Substitutions in a nanobody designed against CsgC

The starting design was a nanobody of 121 residues, modelled against the curli assembly protein CsgC from Hyphomicrobiales, or possibly one domain of it.

Target sequence: MRHAAALLVGLAAACGAGDAVAQDGGAVATPSIAIVPTEAGVQITASAVGLGVAEIEGSVEIDRTGGSGTVTTRQNRTLKLSAGQSQDIARTALSLAKGDRISIRVVLRQGGRVVGKAEVSSGEP

Starting nanobody: QVQLQESGGGLVQPGGSLRLSCAASGRTSGGLATSWFRQAPGKEREFVATAIFGIGYNFYADSVQGRFTVSRDNAKNTVYLQMNSLKPEDTAVYYCAIGPGFSIGGGYPYWGQGTQVTVSS

Predicted complex (target, then binder):
Amino acid sequence: MRHAAALLVGLAAACGAGDAVAQDGGAVATPSIAIVPTEAGVQITASAVGLGVAEIEGSVEIDRTGGSGTVTTRQNRTLKLSAGQSQDIARTALSLAKGDRISIRVVLRQGGRVVGKAEVSSGEP
Amino acid sequence: QVQLQESGGGLVQPGGSLRLSCAASGRTSGGLATSWFRQAPGKEREFVATAIFGIGYNFYADSVQGRFTVSRDNAKNTVYLQMNSLKPEDTAVYYCAIGPGFSIGGGYPYWGQGTQVTVSS
């Protein structure tokens, strides 16, 4: 009933995963962003779900802007995926204060070509 | 058991506004995020916006940032999606979903049946 029961298991690889680059013939992998509240802020998990067997490079850029300044983190990871398999690119915990803003950008590349992209940003309550 | 009912869809001209509602009935154990998704004909379902209860943060897809606003009325157990400056590409069936956190990939345990939004002259 707790956290494990809430685990995302859906067929995100085929249904409604983040924005794929507009290409005929479909994407090689689908980016995903998950954000879960914590006591001090949020935990952000960026991942990729394979649509078939593929090797891709996943990149995650997270910007936090707030009273304590601006922090940008960037992480890259090469992933070997099979159909329906999800692998994390990065998992990041952030402490948040009132007024902080967050922007998250995930880009998936294969041979230098962008094959998937997901972007989300915080906004006004 | 939780049931979600979307309402407020309809036909609107470009540049117009609509407000969608997602009313939840029943108890949403561990449901900390209410998210809006949309699906246009022939396209994959895509994330639109989410409200995360408790931390006061809302997140938006880049394509709707600045035009759409999500809000919550806890007393009515209802989340709203205010859609302004609507464009033909916003035409879709809009769904709400509730889960323990936000996930852009979907996979939520509770979904509504959807409400049609059509933006056309």

Residues were numbered sequentially along each chain, without an antibody numbering scheme. Every structure and every effect on binding came from computer prediction, and none was measured.

The nanobody lay against two strands of the target. In its CDR3, Phe102 and Ile104 made backbone hydrogen bonds to the target's Ile35 and Ile33, while its Asn58 and Tyr60 did the same with Gly123 and Ser121. Between these pairings, the binder's Phe59 rested on the target's Ile35, Ile102, Ser121 and Ser122. The binder's Leu32, Ile52 and Ile55 gathered around the target's Pro37, and its Tyr57 reached the loop bearing Leu96 and Asp100. Each variant carried one substitution in the working design, meaning the best so far.

1. With isoleucine 55 to valine, the predicted affinity hardly moved. This CDR2 residue touched the target's Pro37 with either side chain, so the extra carbon of isoleucine apparently added little. The starting design remained the working design.

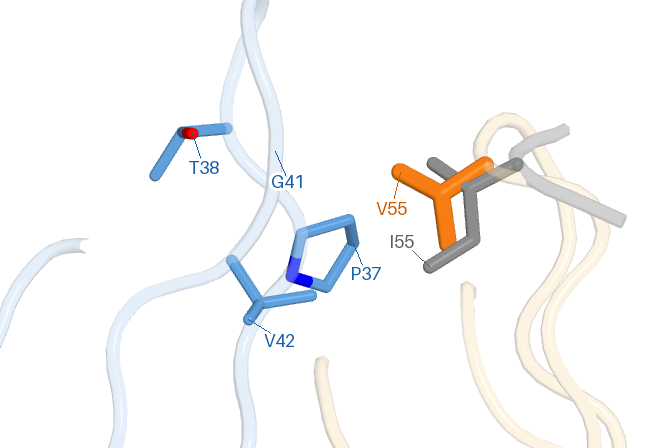
Isoleucine 55 to valine near the target's Pro37 and Val42, with the old side chain gray, the new one orange and target residues blue. Throughout, dashed lines are the polar contacts of just the one model drawn; some don't hold up in repeat predictions, and the text doesn't count them.

2. Relative to the working design, tyrosine 57 to phenylalanine was predicted to favor complex formation. The CDR2 ring still lay on the target's Leu96 and Asp100, but without its hydroxyl it gave up hydrogen bonds to the backbone of Ala97 and Asp100. Those bonds may not have repaid the cost of taking a polar group out of water. Phe57 was carried forward.

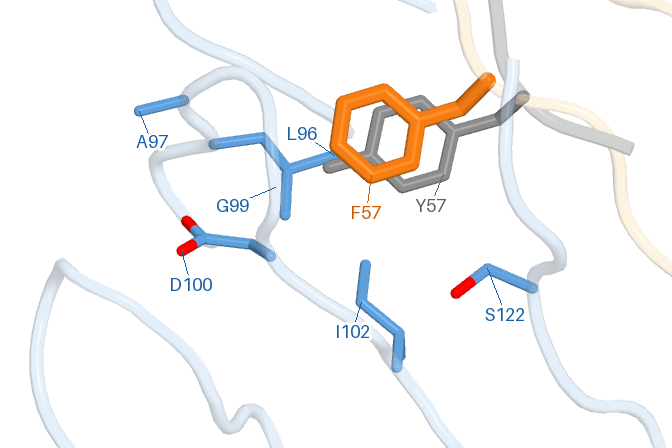
Tyrosine 57 to phenylalanine beside the target's Leu96, Ala97 and Asp100.

3. The next substitution was phenylalanine 102 to glutamine, and the modelled hold on the target became much looser. In CDR3, Phe102 had covered the target's Ile35 and Val120 and paired with the Ile35 backbone, whereas glutamine found no lasting partner. The nanobody shifted, and its Ile104 lost the backbone bond to Ile33. A polar amide was probably a poor cover for this hydrophobic patch, and Phe102 stayed.

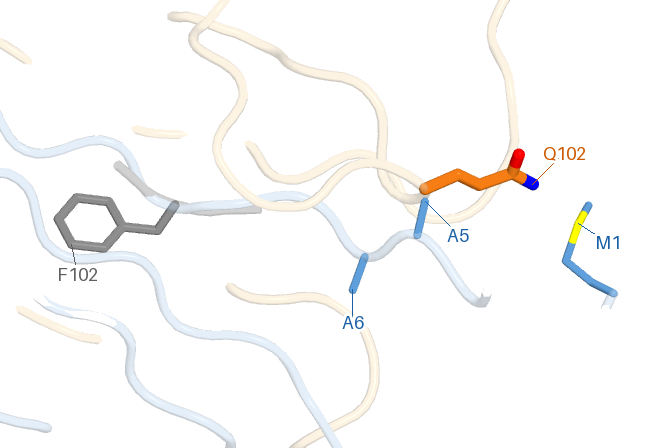
Phenylalanine 102 to glutamine, with the old binder laid onto the new pose, near the target's Met1, Ala5 and Ala6.

4. Changing proline 100 to alanine was expected to make binding weaker. Both residues only grazed the target's Pro37, so the contacts did not explain the loss. Proline restricts the backbone and may have helped to shape CDR3. It was retained.

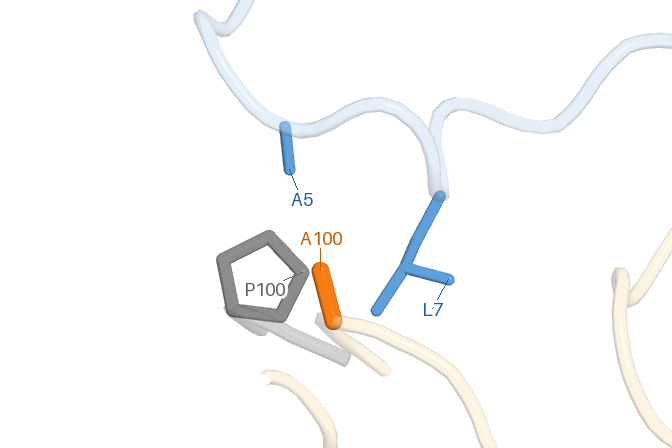
Proline 100 to alanine, shown with the target's Ala5 and Leu7.

5. Under serine 103 to phenylalanine, the computed affinity fell. This CDR3 serine had lightly brushed the target's Ser32, Ile33 and Ala34. The ring settled on Ala34, but the binder's Leu32 came away from Pro37. A bulky group seemed to sit awkwardly along this strand, and serine was kept.

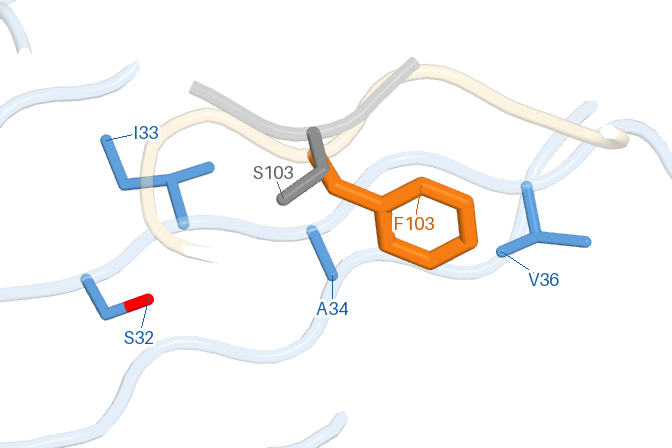
Serine 103 to phenylalanine beside the target's Ser32, Ile33 and Ala34.

6. Glycine 101 to glutamate seemed, in the model, to leave complex formation about as favorable as before. The CDR3 glycine had skimmed the target's Ile35 and Pro37, while glutamate leaned on Val36. The pose moved, bringing the binder's Ile55 onto Val42 and its Gln65 into a hydrogen bond with Ser121. These contacts brought no net gain, so the working design stood.

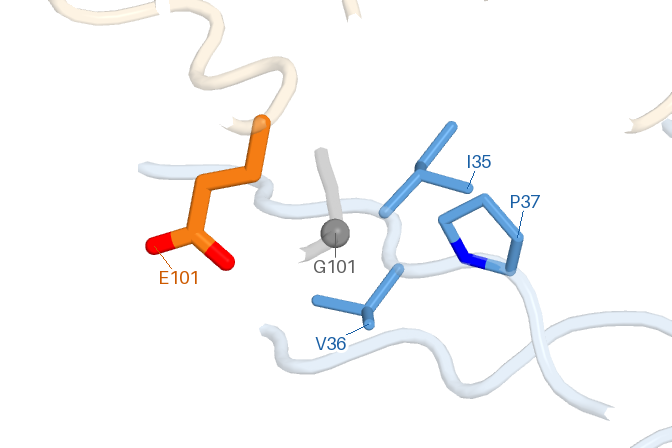
Glycine 101 to glutamate alongside the target's Ile35, Val36 and Pro37.

7. For isoleucine 104 to threonine, the predicted hold was tighter. Threonine gave up packing on the target's Ser32 but kept both the packing and the backbone pairing with Ile33, and it added a hydrogen bond to that residue's backbone. The binder's Ser103 settled on Ala34, its Gly105 bonded to Ser32 and its Asp62 paired with the Glu119 backbone, although its Ile52 left Ile35. Threonine is branched like isoleucine but carries a hydroxyl, which plausibly suited a strand offering both nonpolar and polar partners. Thr104 joined the working design.

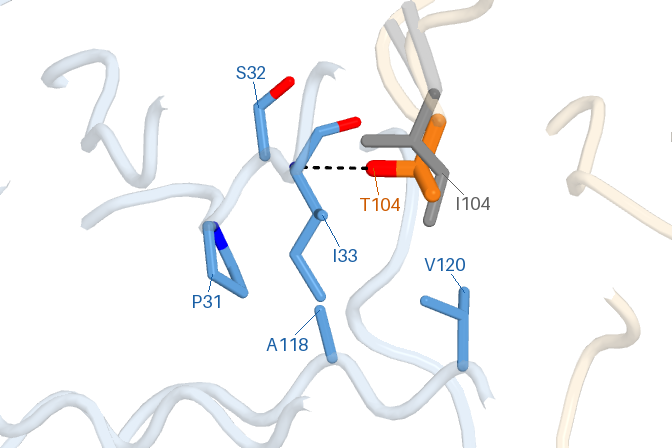
Isoleucine 104 to threonine near the target's Pro31, Ser32, Ile33 and Val120.

8. Replacing phenylalanine 59 with leucine was predicted to weaken binding. The smaller CDR2 side chain still met the target's Ile35, Ser121 and Ser122 but no longer reached Ile102. The pose shifted, and the binder's Asn58 and Asp62 lost their backbone bonds to Gly123 and Glu119. The full ring appeared necessary to fill this space, and it stayed.

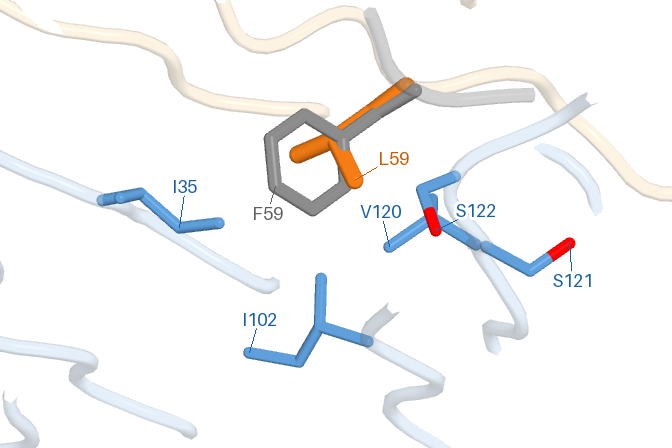
Phenylalanine 59 to leucine among the target's Ile35, Ile102, Ser121 and Ser122.

9. With isoleucine 52 to phenylalanine, the modelled affinity rose. In the working design this CDR2 isoleucine had touched only the target's Pro37, whereas the ring spread across Ile35, Val36 and Pro37. The nanobody moved and its Leu32 left Pro37, but broader cover of this hydrophobic stretch probably outweighed that loss. Phe52 was carried forward with Phe57 and Thr104.

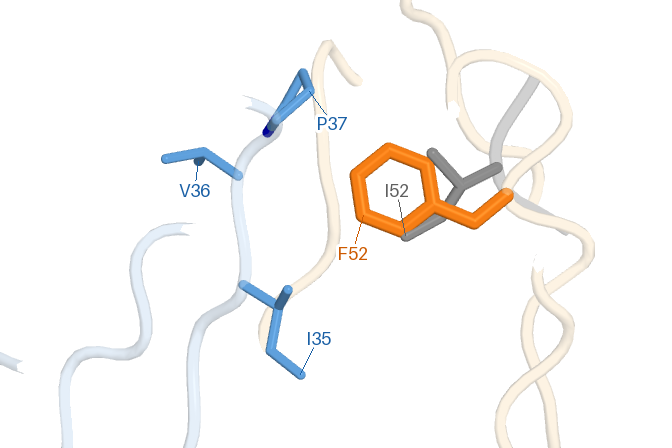
Isoleucine 52 to phenylalanine against the target's Ile35, Val36 and Pro37.

10. Compared with the working design, serine 103 to aspartate left predicted complex formation essentially unaffected. Serine by now made a hydrogen bond to the target's Ser32 and rested on Ala34. Aspartate kept only the Ala34 contact, and in the shifted pose the binder's Gly105 also let go of Ser32. A short polar side chain thus seemed tolerable even without those bonds. Ser103 remained.

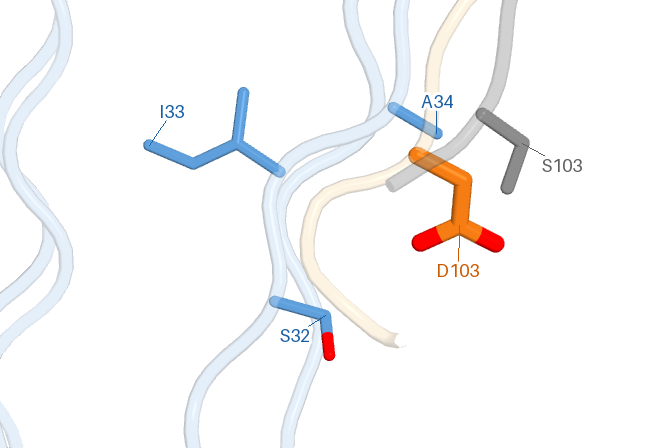
Serine 103 to aspartate beside the target's Ser32, Ile33 and Ala34.

11. Then came phenylalanine 57 to tyrosine, for which the computed hold was far looser. The hydrogen bonds to the backbone of the target's Ala97 and Asp100 returned, but packing on Ala97 disappeared. The binder's Phe52 also lost Val36, while its Leu32 regained Pro37. As in variant 2, the plain ring fared better despite forming no hydrogen bond, perhaps because the hydroxyl constrained how the ring could sit. Phe57 was kept.

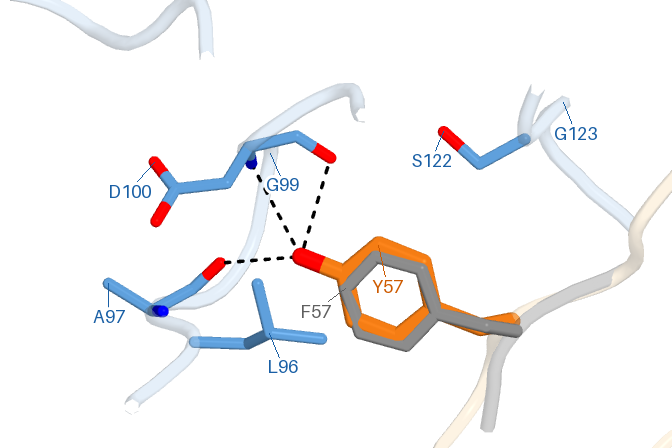
Phenylalanine 57 to tyrosine, with the old binder laid onto the new pose, near the target's Leu96, Ala97 and Asp100.

12. Introducing glycine 101 to aspartate was expected to make binding much weaker. Glycine had lain lightly against the target's Ile35, Val36 and Pro37, and the variant could not be placed reliably at all. Aspartate holds its charge closer to the backbone than glutamate does, which may have suited this nonpolar stretch badly. However, glutamate had been tested before Thr104 and Phe52 arrived, so the comparison was imperfect. Glycine stayed.

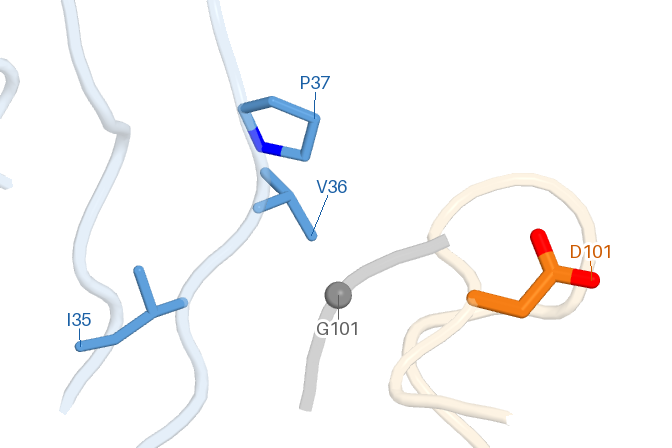
Glycine 101 to aspartate, with the variant laid onto the earlier pose, beside the target's Ile35, Val36 and Pro37.

13. Under glycine 31 to leucine, the predicted affinity stayed about level. Neither residue at this CDR1 position made persistent contact with the target, so the added hydrophobic surface had no evident partner. The substitution was not adopted.

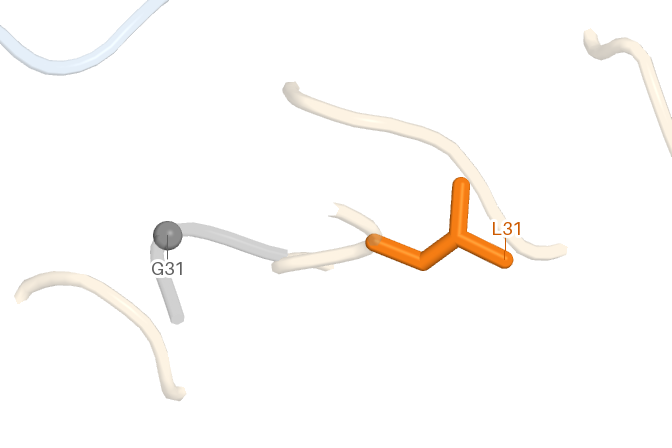
Glycine 31 to leucine, with the old binder laid onto the new pose and no target residue close enough to be drawn.

14. Set against the working design, serine 103 to lysine strongly disfavored complex formation in the model. Lysine touched the target's Ala34 but lacked the hydrogen bond to Ser32, and the pose shifted, taking the binder's Phe52 off Val36. Aspartate had lost the same bond at little cost, so length or positive charge was the likelier problem, and size would also account for the phenylalanine result. Serine was retained.

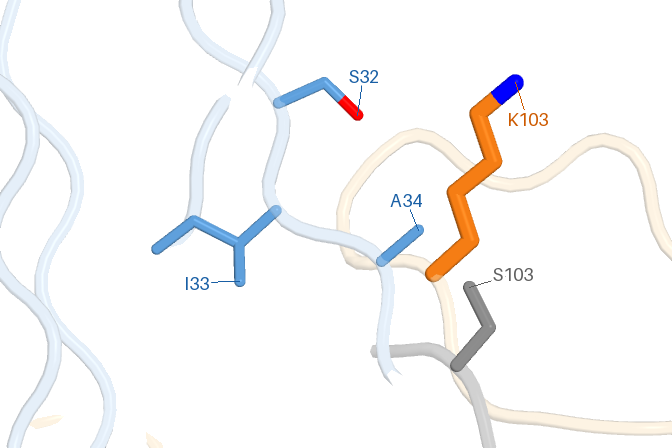
Serine 103 to lysine beside the target's Ser32, Ile33 and Ala34.

15. For threonine 104 to serine, the predicted grip was much looser. Serine preserved the hydrogen bonds to the target's Ile33 but no longer packed against it. The binder's Ser103 also left Ala34, and its Asp62 lost the backbone bond to Glu119. The methyl group of threonine therefore appeared to matter, and Thr104 stayed.

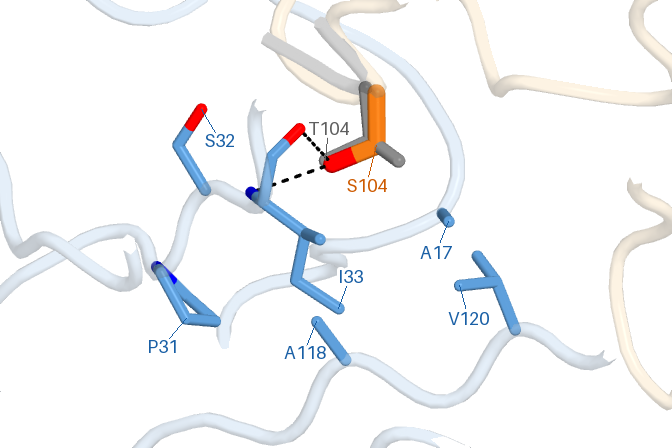
Threonine 104 to serine near the target's Ser32, Ile33 and Val120.

16. Exchanging threonine 104 for leucine was predicted to weaken binding greatly. Leucine kept the packing and backbone pairing with the target's Ile33 but had no hydroxyl for the additional bond. As the pose moved, the binder's Phe52, Ser103 and Gly105 lost Val36, Ala34 and Ser32, respectively. Together with isoleucine and serine, this suggested that the site preferred a hydroxyl and a compact nonpolar branch in one residue. Threonine was kept.

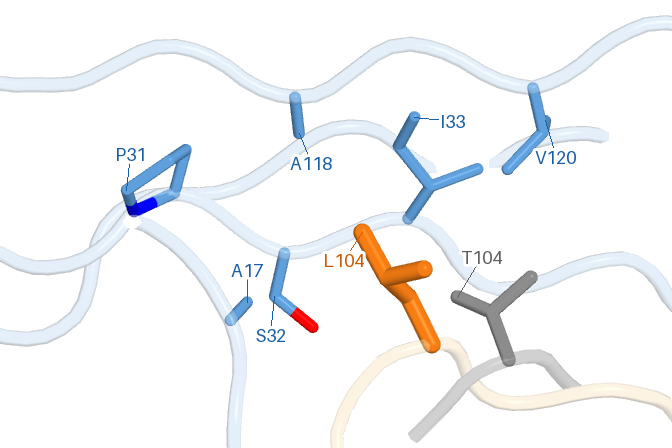
Threonine 104 to leucine near the target's Ser32, Ile33 and Val120.

17. With phenylalanine 59 to glutamine, the computed affinity dropped steeply. The ring had rested on the target's Ile35, Ile102 and Ser122, and without it the model found no dependable arrangement of the complex. Leucine had already fallen short here, and glutamine presumably fared worse because it gave up hydrophobicity as well as the ring. Phe59 remained.

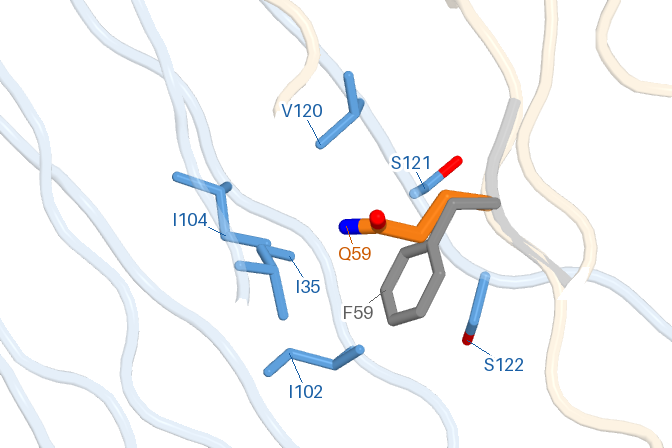
Phenylalanine 59 to glutamine, with the variant laid onto the earlier pose, among the target's Ile35, Ile102 and Ser122.

18. Relative to the working design, phenylalanine 57 to serine was predicted to disfavor complex formation severely. The ring had covered the target's Leu96, Ala97 and Asp100, and the serine variant yielded no trustworthy pose. Serine was probably too small and polar to replace that surface, so the working design was unchanged.

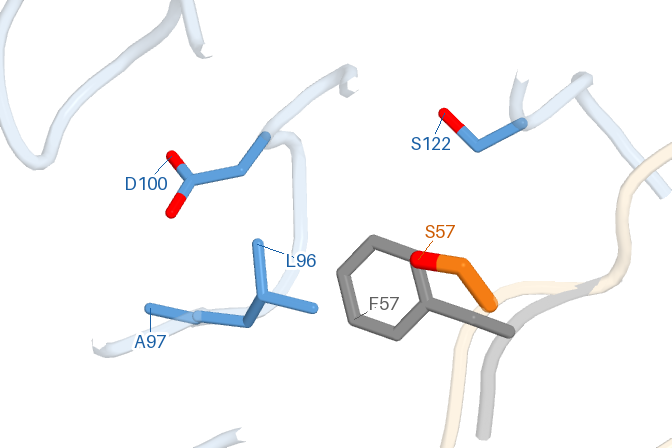
Phenylalanine 57 to serine, with the variant laid onto the earlier pose, beside the target's Leu96, Ala97 and Asp100.

The best design overall was that of variant 9, which combined tyrosine 57 to phenylalanine, isoleucine 104 to threonine and isoleucine 52 to phenylalanine. It was predicted to bind far better than the start, and its interface was modelled with confidence.

Final nanobody: QVQLQESGGGLVQPGGSLRLSCAASGRTSGGLATSWFRQAPGKEREFVATAFFGIGFNFYADSVQGRFTVSRDNAKNTVYLQMNSLKPEDTAVYYCAIGPGFSTGGGYPYWGQGTQVTVSS

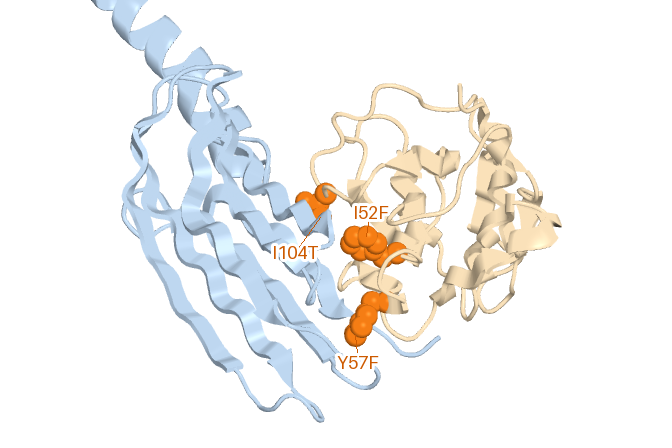
The whole final complex, with the target pale blue, the binder pale orange and the side chains that differ from the start as orange spheres.

Taken together, the predictions favored a binder that paired its backbone with both target strands, around Ile33 and Ile35 on one side and from Glu119 to Gly123 on the other, and covered the adjoining nonpolar surface with rings. They favored phenylalanine at binder position 52 over the target's Ile35 to Pro37, at 57 against the Leu96 loop, at 59 on Ile35 and Ile102, and at 102 on Ile35. Position 104 did best with threonine, which both packed and hydrogen bonded at Ile33. A short polar residue suited 103, proline was preferred to alanine at 100, and glycine was the safe choice at 101, while the substitutions at 31 and 55 made little difference. The predictions argued against polar replacements for the rings at 57, 59 and 102, even tyrosine at 57, and against leucine at 59, aspartate at 101, large side chains at 103, and serine or a purely hydrophobic residue at 104.